# Side-chain changes in an antibody Fv against ribosomal protein bS6

The target is small ribosomal subunit protein bS6 from Planctomycetota.

Target sequence: MAATVYEGMFILDSNHYARNPSGVSGKIEKMIQDRGGEILASRLWVEQKLAYPIEDHKKGTYWLTYFRMTGEQLKPLNRDCQLNEDVLRQLILKVDQRLVDTLVSHALGESTSTEEPAAEEGAEAAPAAVATEG

Starting Fv, with heavy and light chains each numbered sequentially: VH: QVQLVQSGAEVKKPGASVKVSCKASGYNFGDYLIHWVRQAPGQGLEWMGYIHAGMALIKYNEKFRGKATMTSDTSASTAYMELSSLRSDDTAVYYCARPENVFEPAKYWGQGTTVTVSS VL: DIVMTQSPSTLSASVGDRVTITCKASQDISDDLAWYQQKPGKAPKLLISDASSLQSGVPSRFSGSGSGTEFTLTISSLQPDDFATYFCQQDYGSPPTFGQGTKLEIK

Backbone model:
Amino acid sequence: MAATVYEGMFILDSNHYARNPSGVSGKIEKMIQDRGGEILASRLWVEQKLAYPIEDHKKGTYWLTYFRMTGEQLKPLNRDCQLNEDVLRQLILKVDQRLVDTLVSHALGESTSTEEPAAEEGAEAAPAAVATEG
Amino acid sequence: QVQLVQSGAEVKKPGASVKVSCKASGYNFGDYLIHWVRQAPGQGLEWMGYIHAGMALIKYNEKFRGKATMTSDTSASTAYMELSSLRSDDTAVYYCARPENVFEPAKYWGQGTTVTVSS
Amino acid sequence: DIVMTQSPSTLSASVGDRVTITCKASQDISDDLAWYQQKPGKAPKLLISDASSLQSGVPSRFSGSGSGTEFTLTISSLQPDDFATYFCQQDYGSPPTFGQGTKLEIK
């Protein structure tokens, strides 16, 4: 199985994230690395109102990663995310492999503006109010 | 068991709009994305985009941006696709579909909704 | 967009025949290819993912092979239920794209 680049989007518990940002994001990166994944980019994407409450949370902190991994490790990674109490929901998608360098460079070199949450190859935020928690 | 049931066939005039529904059952609607795919008469399949209700995420094929609008109603376990400013070349069967796992091809398909645009 | 070209467009065969359908990608797509079967008036049915991984419930007479730019779907002994149109689909680049289809008809 050839290694492929994936986009991982994680909805994090905003309270857990606010209290220990590097600890919460570091666990995400470690879960990927423990499965043999290579982190290409890892950053905060956006904070916004959820389409519906998840475990009584009305807002979520969305964390964006690009990582290289073999497909056979994706199911175990999904299970690891489900067991992580900081992660409310996750979505792992194949990205256009021709655009990997562009997507990774953009993620590494730019800060996220609340006015431009949906400019990347990955998924766009659904029509909902953008939320910011500080 | 996973089922996707779509709304019935539509006949529309050019310039009108249409909203196709896709009601999901047999799983937690918010946990999986829904693809929309069209098939024009005598032609192949074209991916239009997806919506993930639980993640509040949408992605459009750029060919259909502005033409198609995808929404969902989680309380009704239903995805919607609205087509605006219909033209005769929008005549097609429109499918909703769901993968088994998000990183896999679509496996569960709705029965299709035929939209016919004629004057 | 990555163009997927199938050959032949139409294939006539008899029950019991071994048939092969080819799908060619306009660029290297690794093994990111799926095969679908579609009967008239019905939604596509997923047969194979990742070029060669047979879906649960699909008869073992179906097999897929290939990587890079050329892929094949093989039916080792054609059955009456197999007369349908077959599509390949790549998921290497966005948008995912489908081949134009191969119609498998009774000879």

Every structure and binding outcome described here comes from computational prediction, not from measurement.

## Variant 1

Q: What happens to the starting design with heavy L57→N + K59→Y, both in CDR-H2?

A: The pair is predicted to be damaging and is not kept. Heavy L57 originally lies against target W45 and A123, while heavy K59 forms a salt bridge with target E121 and hydrogen-bonds to its backbone. Giving up a hydrophobic side chain and a positive charge could explain the decline, but the variant cannot be placed reliably, so its contacts are unknown.

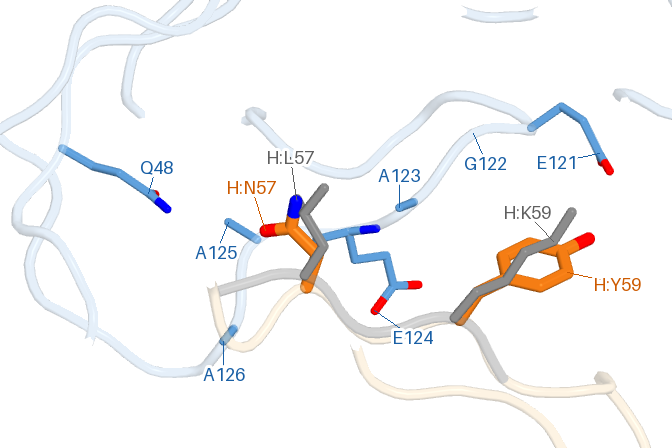
Heavy L57→N + K59→Y is overlaid on the earlier pose, with old side chains gray, new ones orange, and target Q48 and E121 to A126 blue. Throughout, dashed lines are the polar contacts of just the one model drawn; the text counts only contacts that most of the models share.

## Variant 2

Q: How does the design respond to heavy M55→F + F103→W, in CDR-H2 and CDR-H3?

A: Predicted affinity increases greatly, making this the best design so far. Heavy F55 keeps methionine's contacts with target strand residues M9, I11, R89, Q90 and L91, and packing replaces a backbone hydrogen bond at target Y62. Where heavy F103 meets only target L74, tryptophan also reaches Y6, K75, N78 and I92.

Larger aromatic rings probably cover these partly hydrophobic surfaces more fully, though neither change can be credited alone. The Fv also shifts, parting heavy L57 from target W45 and loosening light Q27 from target R98.

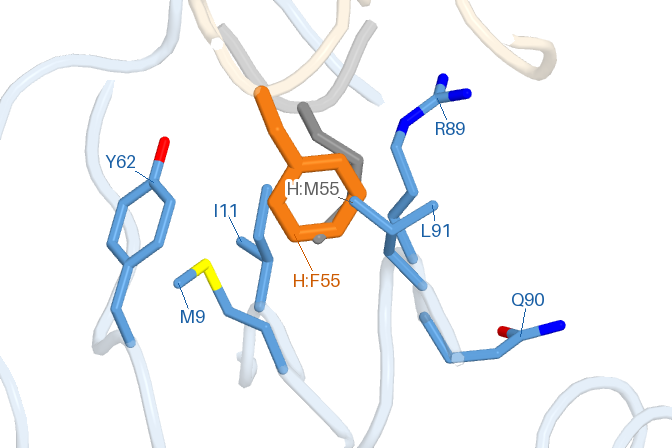
Heavy M55→F is shown with target M9, I11, Y62 and R89 to L91.

## Variant 3

Q: What follows from heavy F55→W + A56→H, neighbours in CDR-H2?

A: This variant comes out ahead in the prediction, and both changes carry forward. Heavy W55 covers much the same patch as phenylalanine: target M9, I11 and R89 to L91. Heavy H56 grazes target A51 and A126, where alanine has no lasting contact. The broader indole may fit the patch better, but the contacts do not reveal which change matters.

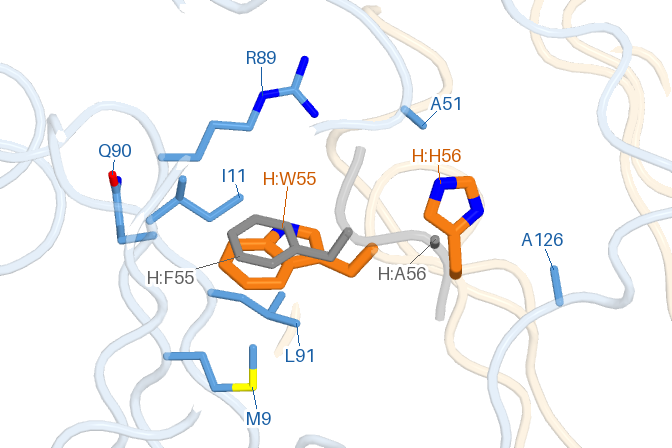
Heavy F55→W + A56→H appears among target M9, I11, A51, R89 to L91 and A126.

## Variant 4

Q: Where do heavy Y50→L + W103→R, in CDR-H2 and CDR-H3, take the design?

A: They are expected to hurt severely and are set aside. Heavy Y50 only brushes target L93, whereas heavy W103 is nestled among target Y6, L74, K75, N78 and I92. No dependable pose emerges after the changes. A flexible, charged arginine plausibly suits that site poorly, although losing the tyrosine may contribute.

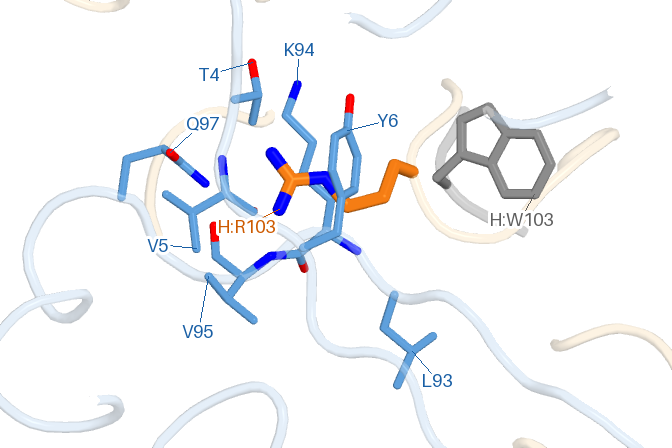
Heavy W103→R is superimposed on the earlier pose, near target T4 to Y6, L93 to V95 and Q97.

## Variant 5

Q: What does a polar side chain do in CDR-H3, through heavy V102→N alone?

A: It is predicted to be advantageous and joins the best design so far. Valine touches target L91 and L93, while asparagine keeps only L91. Elsewhere, heavy L33 now meets target L93, and light D91 gains packing and a salt bridge with target K94. The benefit may therefore be indirect, arising from how the surrounding loops settle.

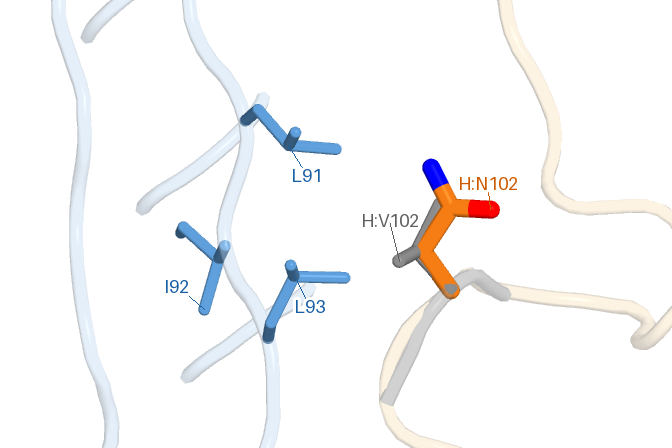
Heavy V102→N is drawn beside target L91, I92 and L93.

## Variant 6

Q: How about heavy L57→G + light Y92→T, in CDR-H2 and CDR-L3?

A: Predicted affinity decreases sharply, so neither change stays. Glycine gives up heavy L57's contact with target M9. Light T92 still rests against target Q97, but lacks tyrosine's backbone hydrogen bond there and its contact with target R98.

The Fv moves, and light I2, D91 and S94 lose their packing against target R98, K94 and D96, respectively. New contacts, heavy H56 with target Y52 and a salt bridge from light D50 to target K94, apparently cannot compensate.

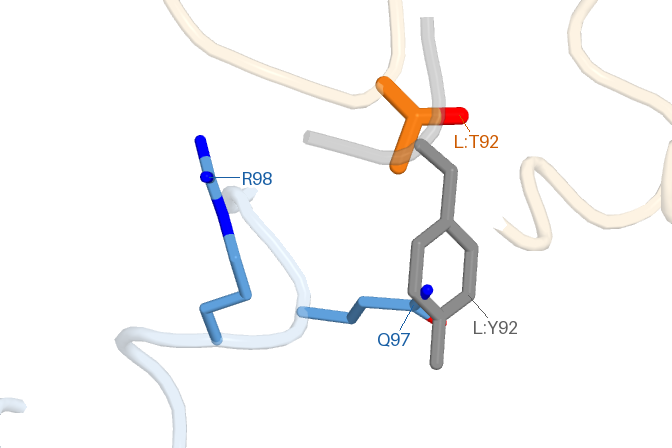
Light Y92→T is shown with target Q97 and R98.

## Variant 7

Q: What is the effect of heavy G30→L + light Q27→D, in the first CDR of each chain?

A: The pair is predicted to be tolerated, without a gain, and is not adopted. Heavy L30 reaches target Y52, which glycine does not. Light D27 skims target R98 just as glutamine does, so the opposite charges yield no salt bridge. Light D91 also loses its packing against target K94. These differences may be minor or may cancel.

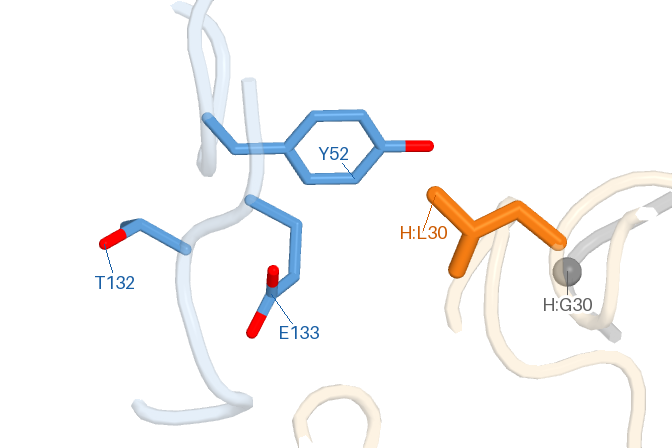
Heavy G30→L appears with target Y52, T132 and E133.

## Variant 8

Q: And heavy N28→Q + light D31→S, in those same loops?

A: Predicted affinity holds about level, and the best design so far stands. Heavy position 28 makes no lasting contact with either amide. Light S31 drops aspartate's faint touch on target M1 and A2, while heavy H56 picks up target A128. Both changed positions seem peripheral.

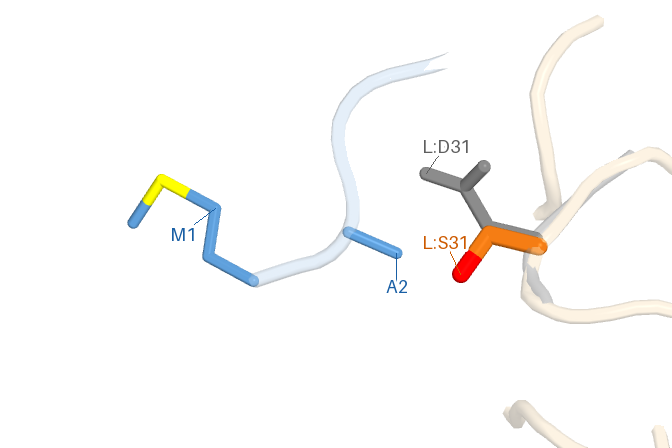
Light D31→S is drawn next to target M1 and A2.

## Variant 9

Q: How does the prediction treat heavy Y50→F + light D32→R, in CDR-H2 and CDR-L1?

A: The variant comes out far behind and is dropped. The heavy change removes just a hydroxyl from a residue that grazes target L93. The light change reverses the charge of a salt-bridge partner of target K94. Repulsion from that lysine is the likelier cause, but the changes come together and there is no trustworthy pose to inspect.

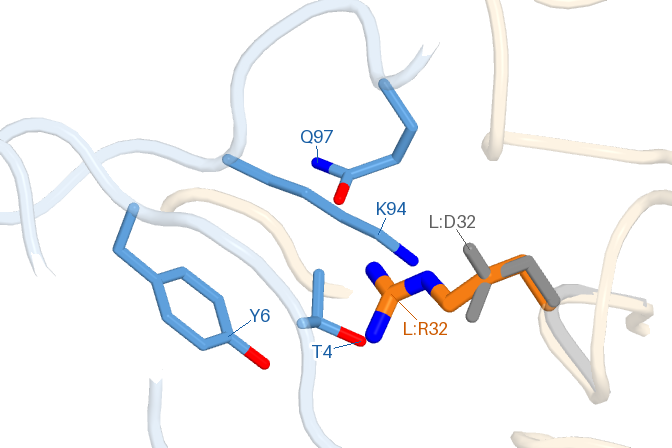
Light D32→R is laid over the earlier pose, with target T4, Y6, K94 and Q97.

## Variant 10

Q: What comes of heavy Y50→V + G54→P, both in CDR-H2?

A: They are predicted to be harmful and are left behind. Heavy V50 loses tyrosine's slight contact with target L93, and heavy P54 gains one with target Y52. The pose shifts: heavy W103 reaches target L93, while light D91 and S94 stop packing against target K94 and D96. Proline may constrain the loop, or the smaller valine may support it less well.

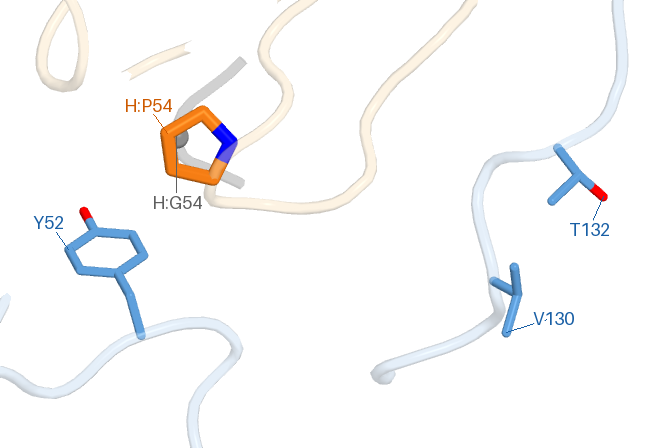
Heavy G54→P is shown with target Y52, V130 and T132.

## Variant 11

Q: What if CDR-L1 takes light D31→L + D32→R?

A: A large loss of affinity is predicted, and the variant is discarded. Light D31 only skims target M1 and A2, whereas light D32 pairs with target K94. The new contacts cannot be modelled with confidence. Since light position 31 tolerates serine and both variants with light D32→R fare badly, suspicion falls on the charge reversal, though it is never tested alone.

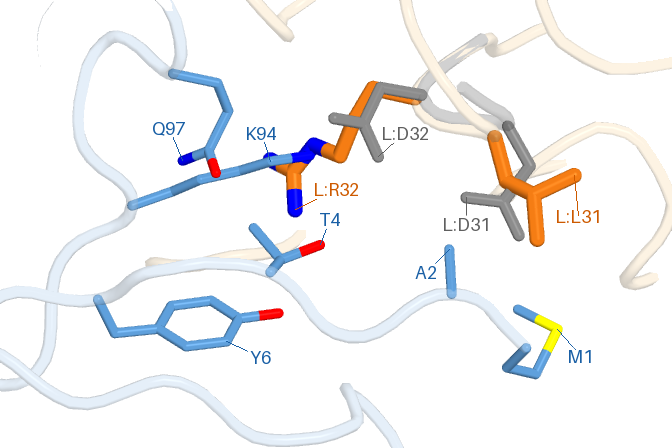
Light D31→L + D32→R is overlaid on the earlier pose, near target M1, A2, T4, Y6, K94 and Q97.

## Variant 12

Q: What does a larger ring do in CDR-H2, with heavy H56→W?

A: It is predicted to be harmless but no improvement, so histidine stays. In the best design so far, heavy H56 has no stable target partner, while tryptophan leans on target A51 and Y52. Added contact in this region seems to be worth little.

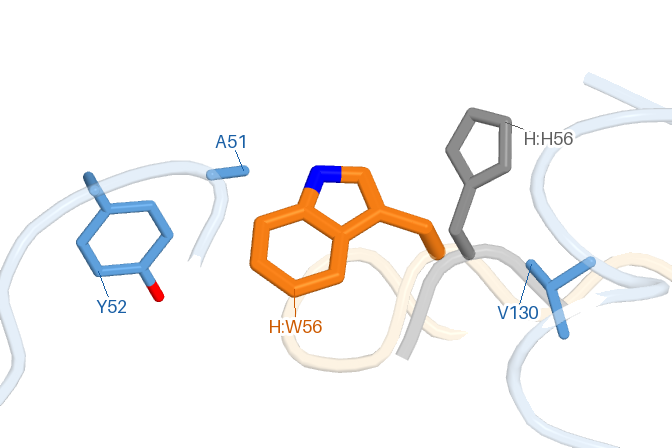
Heavy H56→W appears beside target A51, Y52 and V130.

## Variant 13

Q: How do heavy H56→M + light D91→W, in CDR-H2 and CDR-L3, compare?

A: They come out about even in the prediction and are not carried forward. Heavy M56 gains contact with target A51. Light W91 exchanges aspartate's packing and salt bridge with target K94 for a backbone hydrogen bond to the same residue. This salt bridge thus appears replaceable, at least in this combination.

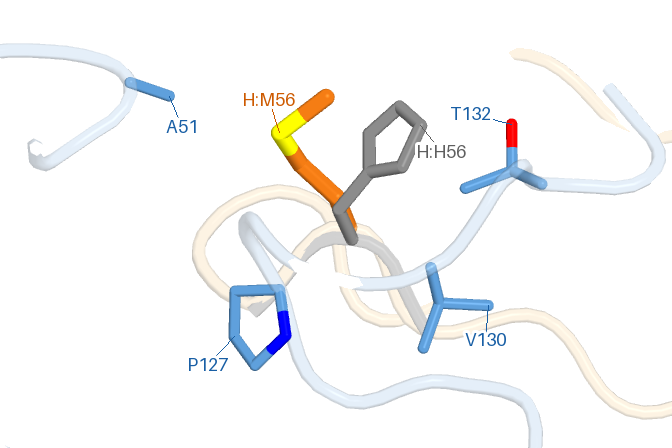
Heavy H56→M is drawn with target A51, P127, V130 and T132.

## Variant 14

Q: What happens with heavy G54→I on its own in CDR-H2?

A: Predicted affinity is essentially unchanged, and glycine remains. Isoleucine just reaches target R89, where glycine has no lasting contact. The position evidently has room for a side chain, suggesting that the decline in variant 10 stems from proline in particular, from heavy Y50→V, or from both.

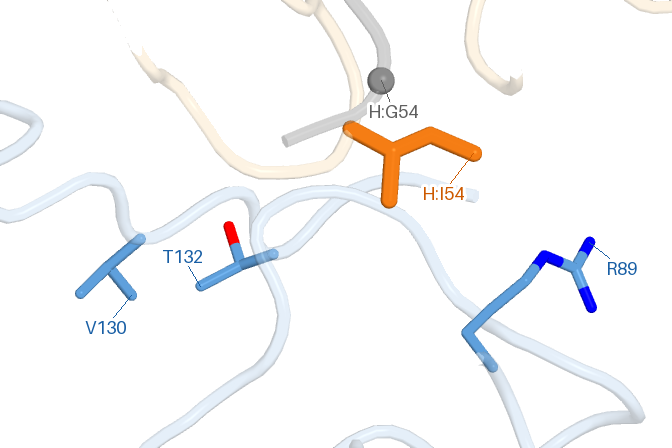
Heavy G54→I is shown near target R89, V130 and T132.

## The resulting design and the target's preferences

The best design overall is variant 5, which comes out far ahead of the start in the prediction and has a confidently modelled interface. It carries heavy M55→W + A56→H + V102→N + F103→W, with the light chain unchanged.

Final sequence: VH: QVQLVQSGAEVKKPGASVKVSCKASGYNFGDYLIHWVRQAPGQGLEWMGYIHAGWHLIKYNEKFRGKATMTSDTSASTAYMELSSLRSDDTAVYYCARPENNWEPAKYWGQGTTVTVSS VL: DIVMTQSPSTLSASVGDRVTITCKASQDISDDLAWYQQKPGKAPKLLISDASSLQSGVPSRFSGSGSGTEFTLTISSLQPDDFATYFCQQDYGSPPTFGQGTKLEIK

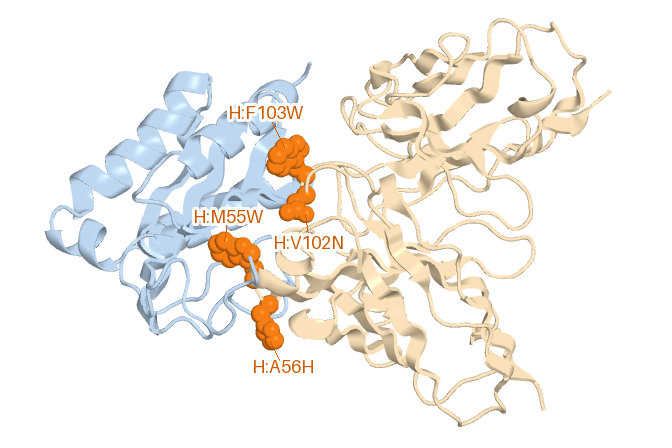
The whole complex shows the target in pale blue and the Fv in pale orange, with side chains that differ from the start as orange spheres.

The predictions favor large aromatic side chains at two sites. In the final model, heavy W55 covers target M9 to I11, Y62 and R89 to L91, and heavy W103 sits among target Y6, L74, K75, N78 and I92. Heavy L33, H52 and L57 add packing against target L93, L91 and M9, respectively, and asparagine is preferred to valine at heavy 102.

On the light chain, they favor an acidic D32 facing target K94, and Y92 against target Q97 and R98, beside the backbone hydrogen bonds of light S94. Heavy 28, 30 and 56 and light 27, 31 and 91 accept some variation without further gain.

The changes to avoid, each seen only in a pair, are arginine at light 32 or heavy 103, glycine or asparagine at heavy 57, tyrosine for heavy K59, threonine for light Y92, proline at heavy 54, and the tested replacements of heavy Y50.